# Nanobody variants against a HicA family toxin

The target was a type II toxin-antitoxin system HicA family toxin from Gammaproteobacteria.

Target sequence: MGFGRHRPLTYKEVTGVLRKLGFAFRNQEGSHEQWVNPGPPFRKVTVDKPKAPFHGDLIKWMSLQAGVTKKQFYKLLD

Starting nanobody, numbered sequentially along the chain: QLQLVESGGGLVQAGGSLRLSCTASGRTYLMGWFRQGPGKEREFVALISWNGRSTYYADSVKGRFTISRDNAKNTLYLQMNSLKSEDTAVYYCAADEEDNYYPEGFKYWGKGTRVTVSS

Predicted complex (target, then binder):
Amino acid sequence: MGFGRHRPLTYKEVTGVLRKLGFAFRNQEGSHEQWVNPGPPFRKVTVDKPKAPFHGDLIKWMSLQAGVTKKQFYKLLD
Amino acid sequence: QLQLVESGGGLVQAGGSLRLSCTASGRTYLMGWFRQGPGKEREFVALISWNGRSTYYADSVKGRFTISRDNAKNTLYLQMNSLKSEDTAVYYCAADEEDNYYPEGFKYWGKGTRVTVSS
């Protein structure tokens, strides 16, 4: 079980965690942003800003792209 | 299914130049070049936004390599100047479609083109 009920996260909170993980904004088409960590290993996280606040399933997807667990992702909000 | 075909690889002397191309079978968004040298893991080389306005380079190639694209031809380029022996690798083109949410980076990859830089 992760962090009990995982609250939705704002765009600022999600991108803040991505920066802590070494990602930077590199591309956008329409609403889809591509945040990149060149690695190694190379990783890319898609952030769909209009879907903020992001619910747990979207956070899980972004966490997998970032190479961390959802639990680890939420831990970096501090 | 998007197909990516690289070309332009070959043997070149150190200090020389080479231009790689990658033709996509359809529309692409974020695109990039990667390379894998002997005994190494595949590494990032360069990245270009869908409209070509933003580029990003690995430190090891910055100032020597230029990524560009021609969306009318569905083609990605890598101009490689001042080549060094450590640039010897198989170079891979990578691309996404608009709605790519793949957790492991790019969805589509070419088969690669070999670049050998002789001293």

All structures and binding effects here came from computation rather than measurement.

## Candidate 1: L30→D

The L30→D variant was predicted to bind the target far worse. Binder L30 had rested against target N27, Q34 and K44, and with aspartate the complex could not be modelled reliably. Despite the nearby lysine, partly burying a charge probably cost more than it returned.

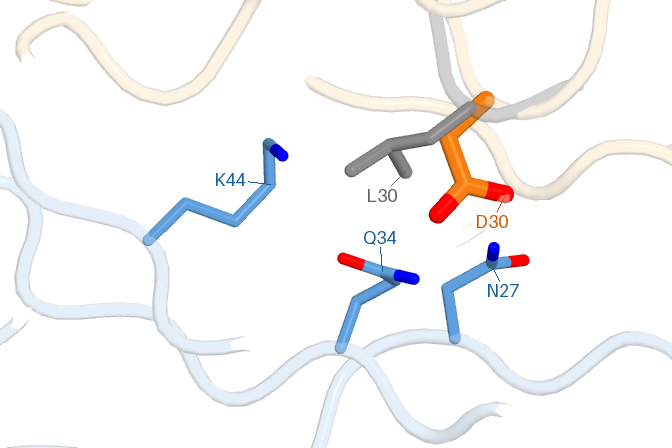
L30→D laid onto the earlier pose, with the old side chain gray, the new one orange and target N27, Q34 and K44 blue. These views use one predicted model apiece and draw its polar contacts as dashes; the text goes by what most predictions agree on, which may be fewer bonds.

## Candidate 2: S49→T

For S49→T, predicted binding was down. Binder S49 had sat against target N27, whereas the variant had no dependable placement. Threonine adds a methyl group close to the backbone, and there may have been too little room for it.

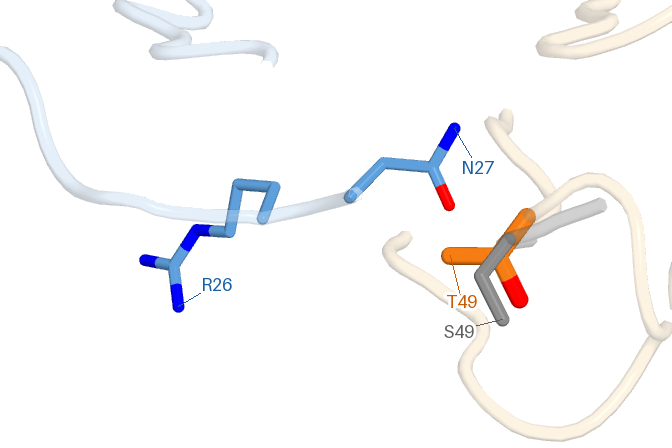
S49→T with target R26 and N27.

## Candidate 3: L47→F and F106→Y

Relative to the current lead, L47→F with F106→Y made a much poorer predicted binder. Binder L47 had touched target R26 and V36, while binder F106 had met target F42. No convincing pose emerged for the variant. Both side chains grew, so crowding was plausible, but neither mutation could be blamed individually.

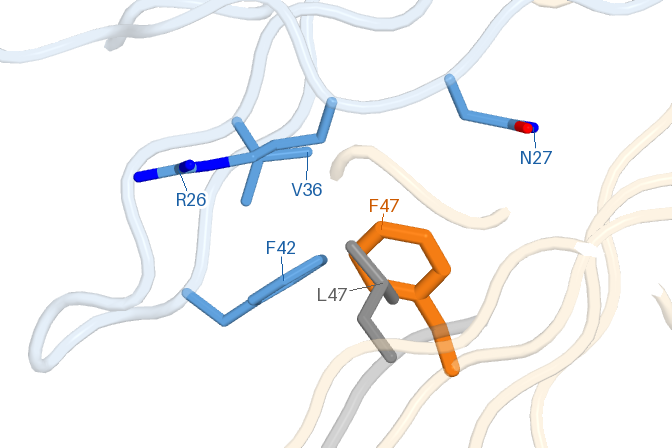
L47→F with target R26, N27, V36 and F42.

## Candidate 4: P103→W

With P103→W, the predicted strength of the interaction was essentially unchanged. Binder P103 had touched target L64; tryptophan instead lay against target F42 and K44 and made a backbone hydrogen bond to Q65.

The pose shifted, adding contacts with target N27, V36 and D48. However, binder L30 left target N27 and Q34, and binder D96 lost its salt bridge to target K44. Gains and losses apparently cancelled, and proline stayed.

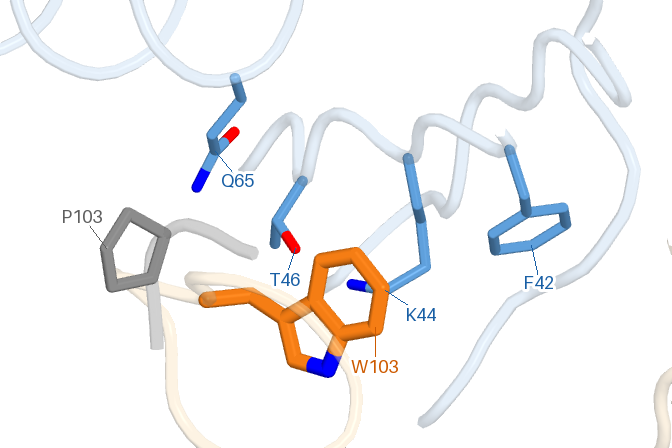
P103→W, with the old binder laid onto the new pose, beside target F42, K44, T46 and Q65.

## Candidate 5: W50→V

The W50→V variant was predicted to bind about as well as the current lead. Valine kept the backbone hydrogen bond to target N27 but gave up tryptophan's hydrogen bond to the target Q28 backbone and its packing against E29. Binder P103 also left target L64. The large ring seemed to offer little net benefit, though the mutation was not adopted.

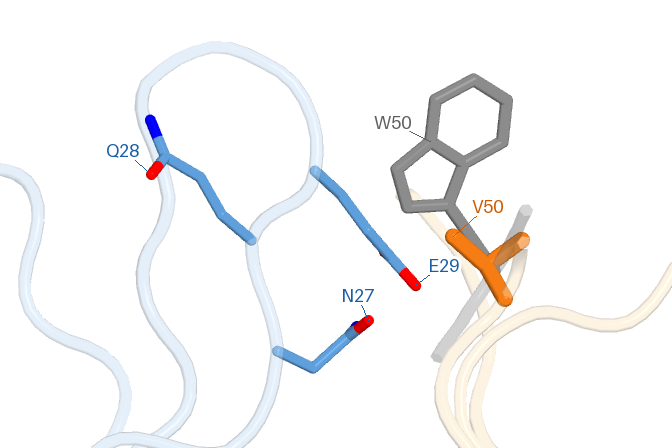
W50→V with target N27, Q28 and E29.

## Candidate 6: L30→M and Y102→S

For L30→M with Y102→S, computed binding was flat. Methionine preserved leucine's contacts with target N27, Q34 and K44 and also reached R26, consistent with a site suited to nonpolar chains. Binder position 102 only grazed target K44 and Q65 before and after, while binder Y101 gained contact with target Q65. Neither mutation was kept.

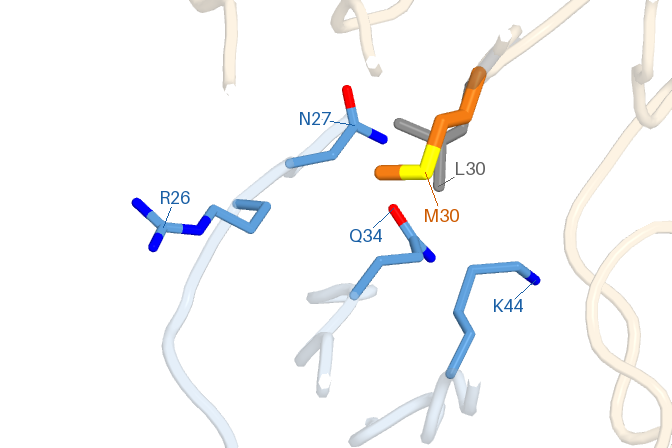
L30→M with target R26, N27, Q34 and K44.

## Candidate 7: G105→P

Compared with the current lead, G105→P made the nanobody a better predicted binder. Glycine had scarcely reached target K44. Proline settled against target F42 and K44 and formed a backbone hydrogen bond to K44, while binder N100 gained one to target Q65. Besides adding nonpolar surface, the ring may have held a flexible loop in a useful shape. This candidate became the current lead.

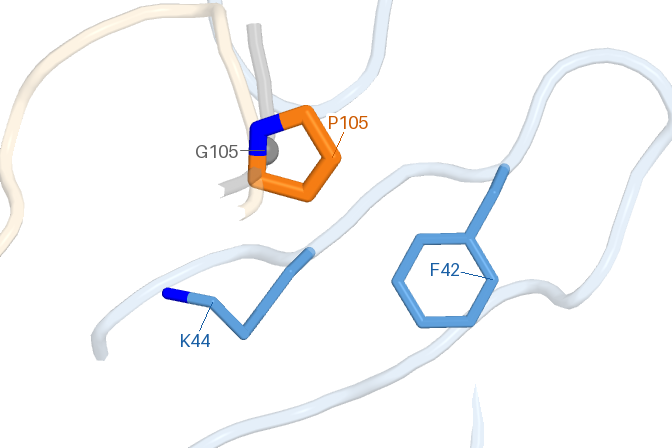
G105→P with target F42 and K44.

## Candidate 8: W50→K and D99→Q

With W50→K and D99→Q, the modelled interaction was reinforced. Lysine lost tryptophan's hydrogen bond to the target Q28 backbone, but stayed against E29 and formed a backbone hydrogen bond to it. Glutamine kept aspartate's hydrogen bond to target H32 and added packing there. Binder S54 gained a hydrogen bond to the target R26 backbone, while binder Y29 left target E29.

A positive charge near that glutamate may have helped, as may the closer fit against the histidine. The mutations were carried forward together, their contributions unresolved.

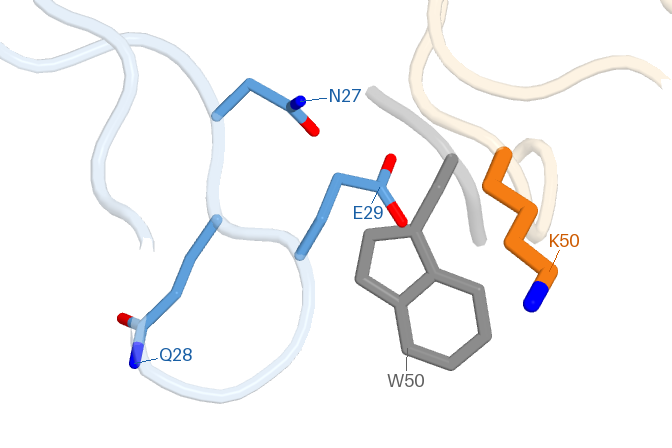
W50→K with target N27, Q28 and E29.

## Candidate 9: Y102→V

The Y102→V variant was predicted to bind worse and was dropped. Both residues made a backbone hydrogen bond to target Q65, so the direct contacts did not explain the result, although binder P105 lost its packing against target K44. Since serine had been tolerated alongside L30→M in an earlier background, valine's branching may have mattered more than the missing ring.

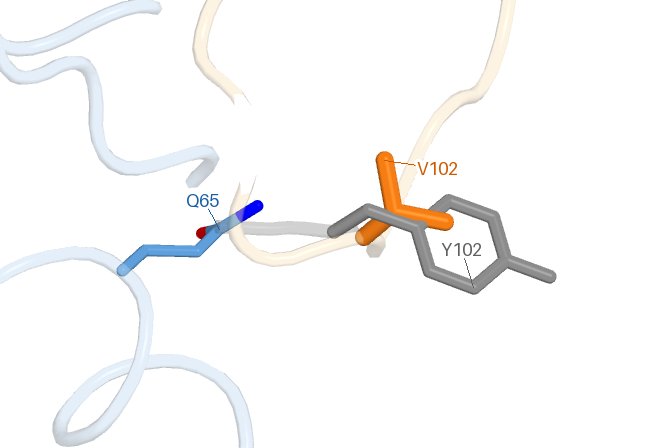
Y102→V with target Q65.

## Candidate 10: L30→D

For L30→D, now made in the updated lead, predicted binding was sharply down. A hydrogen bond to target N27 replaced leucine's packing against N27 and K44. Hydrogen bonds also disappeared between binder K50 and target E29, binder S54 and target R26, and binder N100 and target T46. The spread of these losses suggested that nonpolar packing here helped seat the surrounding loops.

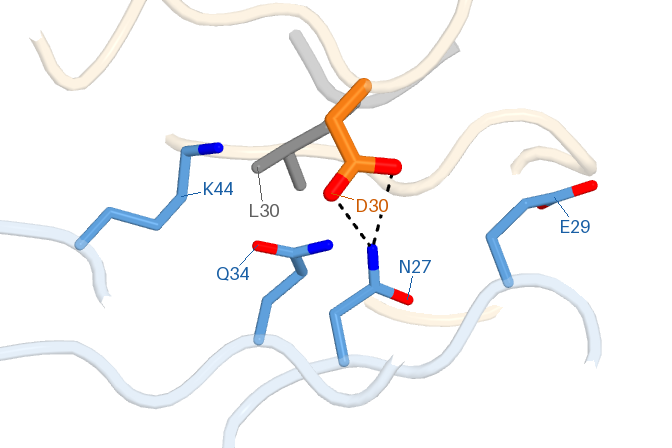
L30→D with target N27, E29, Q34 and K44.

## Candidate 11: D96→A and Y101→I

Against the current lead, D96→A with Y101→I gave a far poorer predicted binder. Binder D96 had formed a salt bridge with target K44, and binder Y101 had leaned on target T46. The variant could not be placed with confidence. Alanine cannot pair with a charge and isoleucine lacks tyrosine's broad face, so either or both could have been responsible.

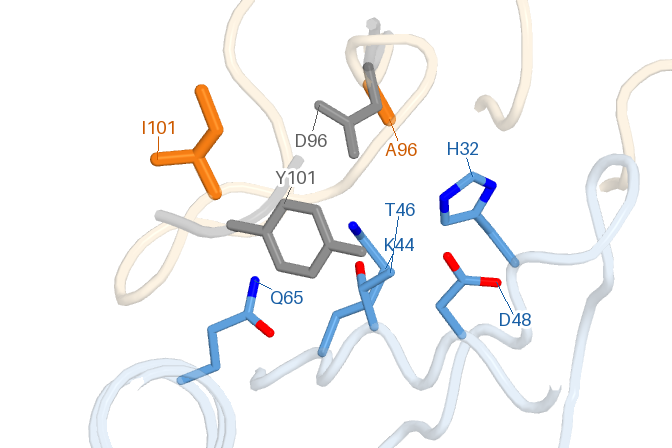
Y101→I and D96→A laid onto the earlier pose, with target H32, K44, T46, D48 and Q65.

## Candidate 12: Y29→F

After Y29→F, the modelled interaction was about as strong as before. Either ring only brushed target E29, and binder L30 gained a backbone hydrogen bond to that residue. The hydroxyl appeared to contribute little in this pose, but removing it brought no advantage and tyrosine remained.

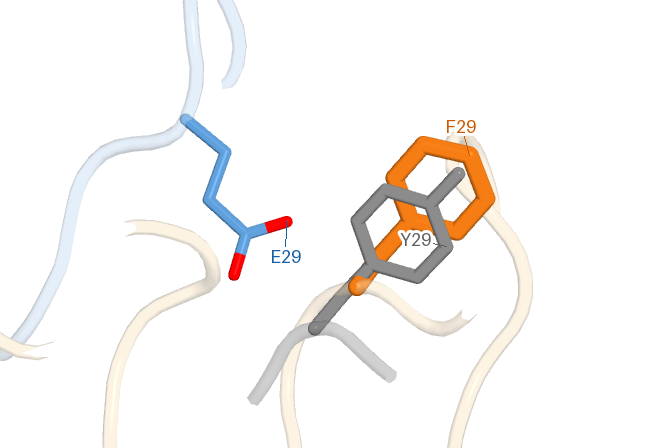
Y29→F with target E29.

## Candidate 13: P105→K

The P105→K variant was predicted to bind much worse. Proline had fitted against target F42 and K44, with a backbone hydrogen bond to the latter; lysine yielded no trustworthy complex. It probably loosened the loop while bringing a positive charge close to target K44.

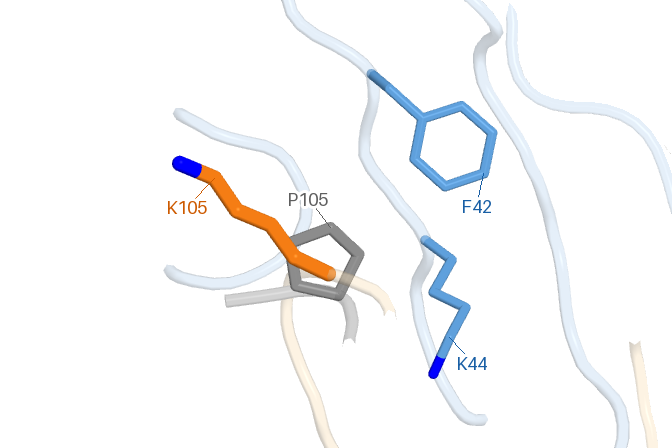
P105→K with target F42 and K44.

## Candidate 14: L30→D and Q99→D

For L30→D with Q99→D, computed binding fell steeply. Binder D30 again traded packing for a hydrogen bond to target N27, and binder D99 had no stable contact where glutamine had engaged target H32. The hydrogen bonds lost in candidate 10 vanished again, although binder S54 now touched target N27 and binder F106 touched target K44. L30→D alone had already caused a large predicted drop, leaving the effect of Q99→D uncertain.

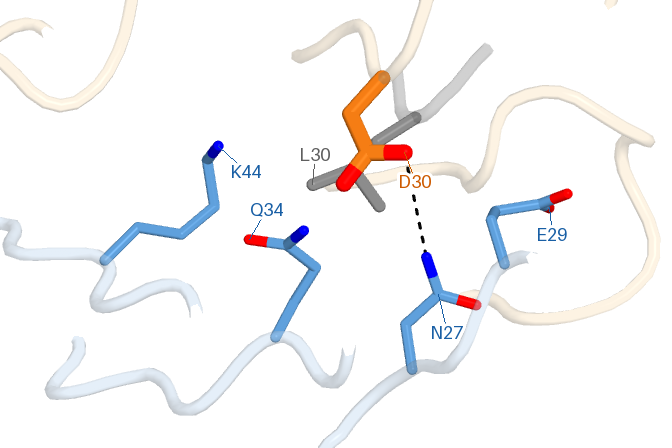
L30→D with target N27, E29, Q34 and K44.

## Candidate 15: Q99→P

Relative to the current lead, Q99→P produced a better predicted binder. Proline stayed against target H32 without glutamine's hydrogen bond. Binder Y29 now lay against target E29 and Q34 and hydrogen-bonded to Q34, while binder K50 lost its backbone bond to target E29 and binder P105 its packing against target K44. Restraining the loop may have been worth more than the lost contacts. The mutation was carried forward.

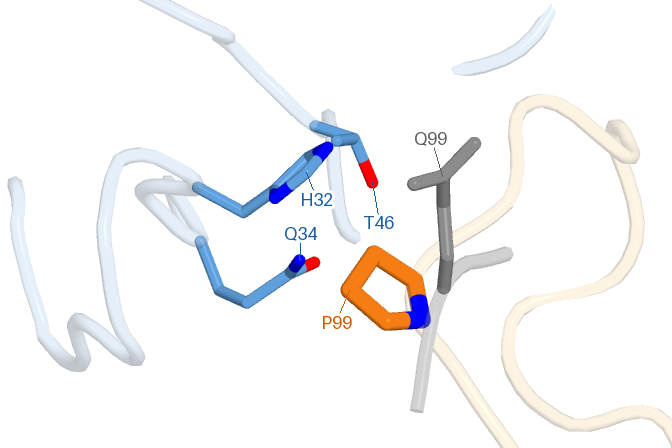
Q99→P with target H32, Q34 and T46.

## Candidate 16: Y101→S

Due to Y101→S, the predicted interaction was weakened. In the current lead, binder Y101 had spanned target T46 and the helical residues L58, W61, M62 and Q65. Serine made no lasting contact, probably because it was too short.

Binder Y29 also left target Q34, and binder N100 lost its backbone bond to target T46. New contacts from binder P103 to target W61 and L64, and a restored bond from binder K50 to target E29, evidently did not compensate. Tyrosine was retained.

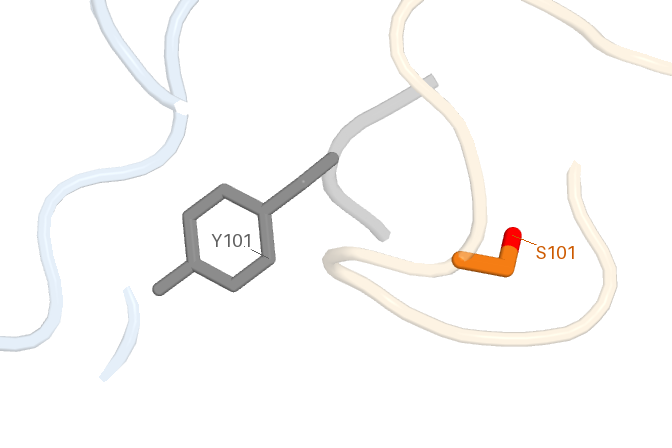
Y101→S, with the old binder laid onto the new pose and no target residue close enough to be drawn.

## The final design: W50→K, D99→P and G105→P

Candidate 15 was the best design overall, and was predicted to bind far better than the starting nanobody.

Final sequence: QLQLVESGGGLVQAGGSLRLSCTASGRTYLMGWFRQGPGKEREFVALISKNGRSTYYADSVKGRFTISRDNAKNTLYLQMNSLKSEDTAVYYCAADEEPNYYPEPFKYWGKGTRVTVSS

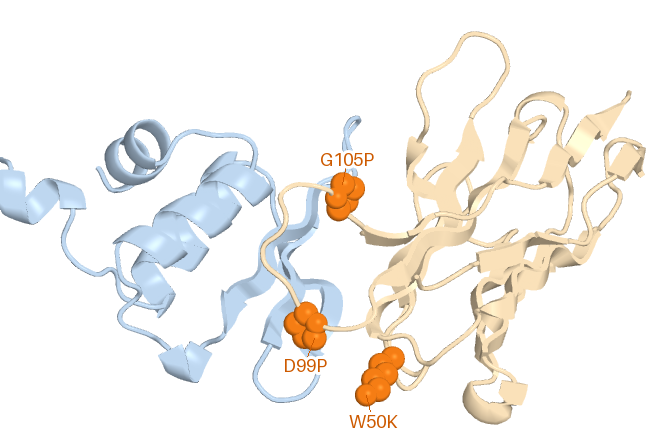
The final complex, with the target pale blue, the binder pale orange and the side chains that differ from the start as orange spheres.

## What the predictions favored

The binder's long loop carried much of the interface. The favored design had an acidic D96 opposite target K44, a large aromatic Y101 against the target's helical patch, and prolines at 99 and 105, beside target H32 and F42 respectively. Backbone hydrogen bonds tied binder N100 to target T46 and Q65, and binder Y102 to target Q65. The binder's F34, F44 and F106 gathered around target F42.

Along the target strand containing N27 and E29, the predictions favored a nonpolar side chain at binder position 30 and serine over threonine at 49. Binder position 50 was more permissive, and lysine there improved predicted binding as part of a pair of mutations.

The binder changes to avoid, by these predictions, were above all aspartate at 30 and lysine at 105, followed by threonine at 49, serine at 101 and valine at 102. The pairs L47→F with F106→Y and D96→A with Y101→I were also strongly disfavored, though their members were never assessed separately.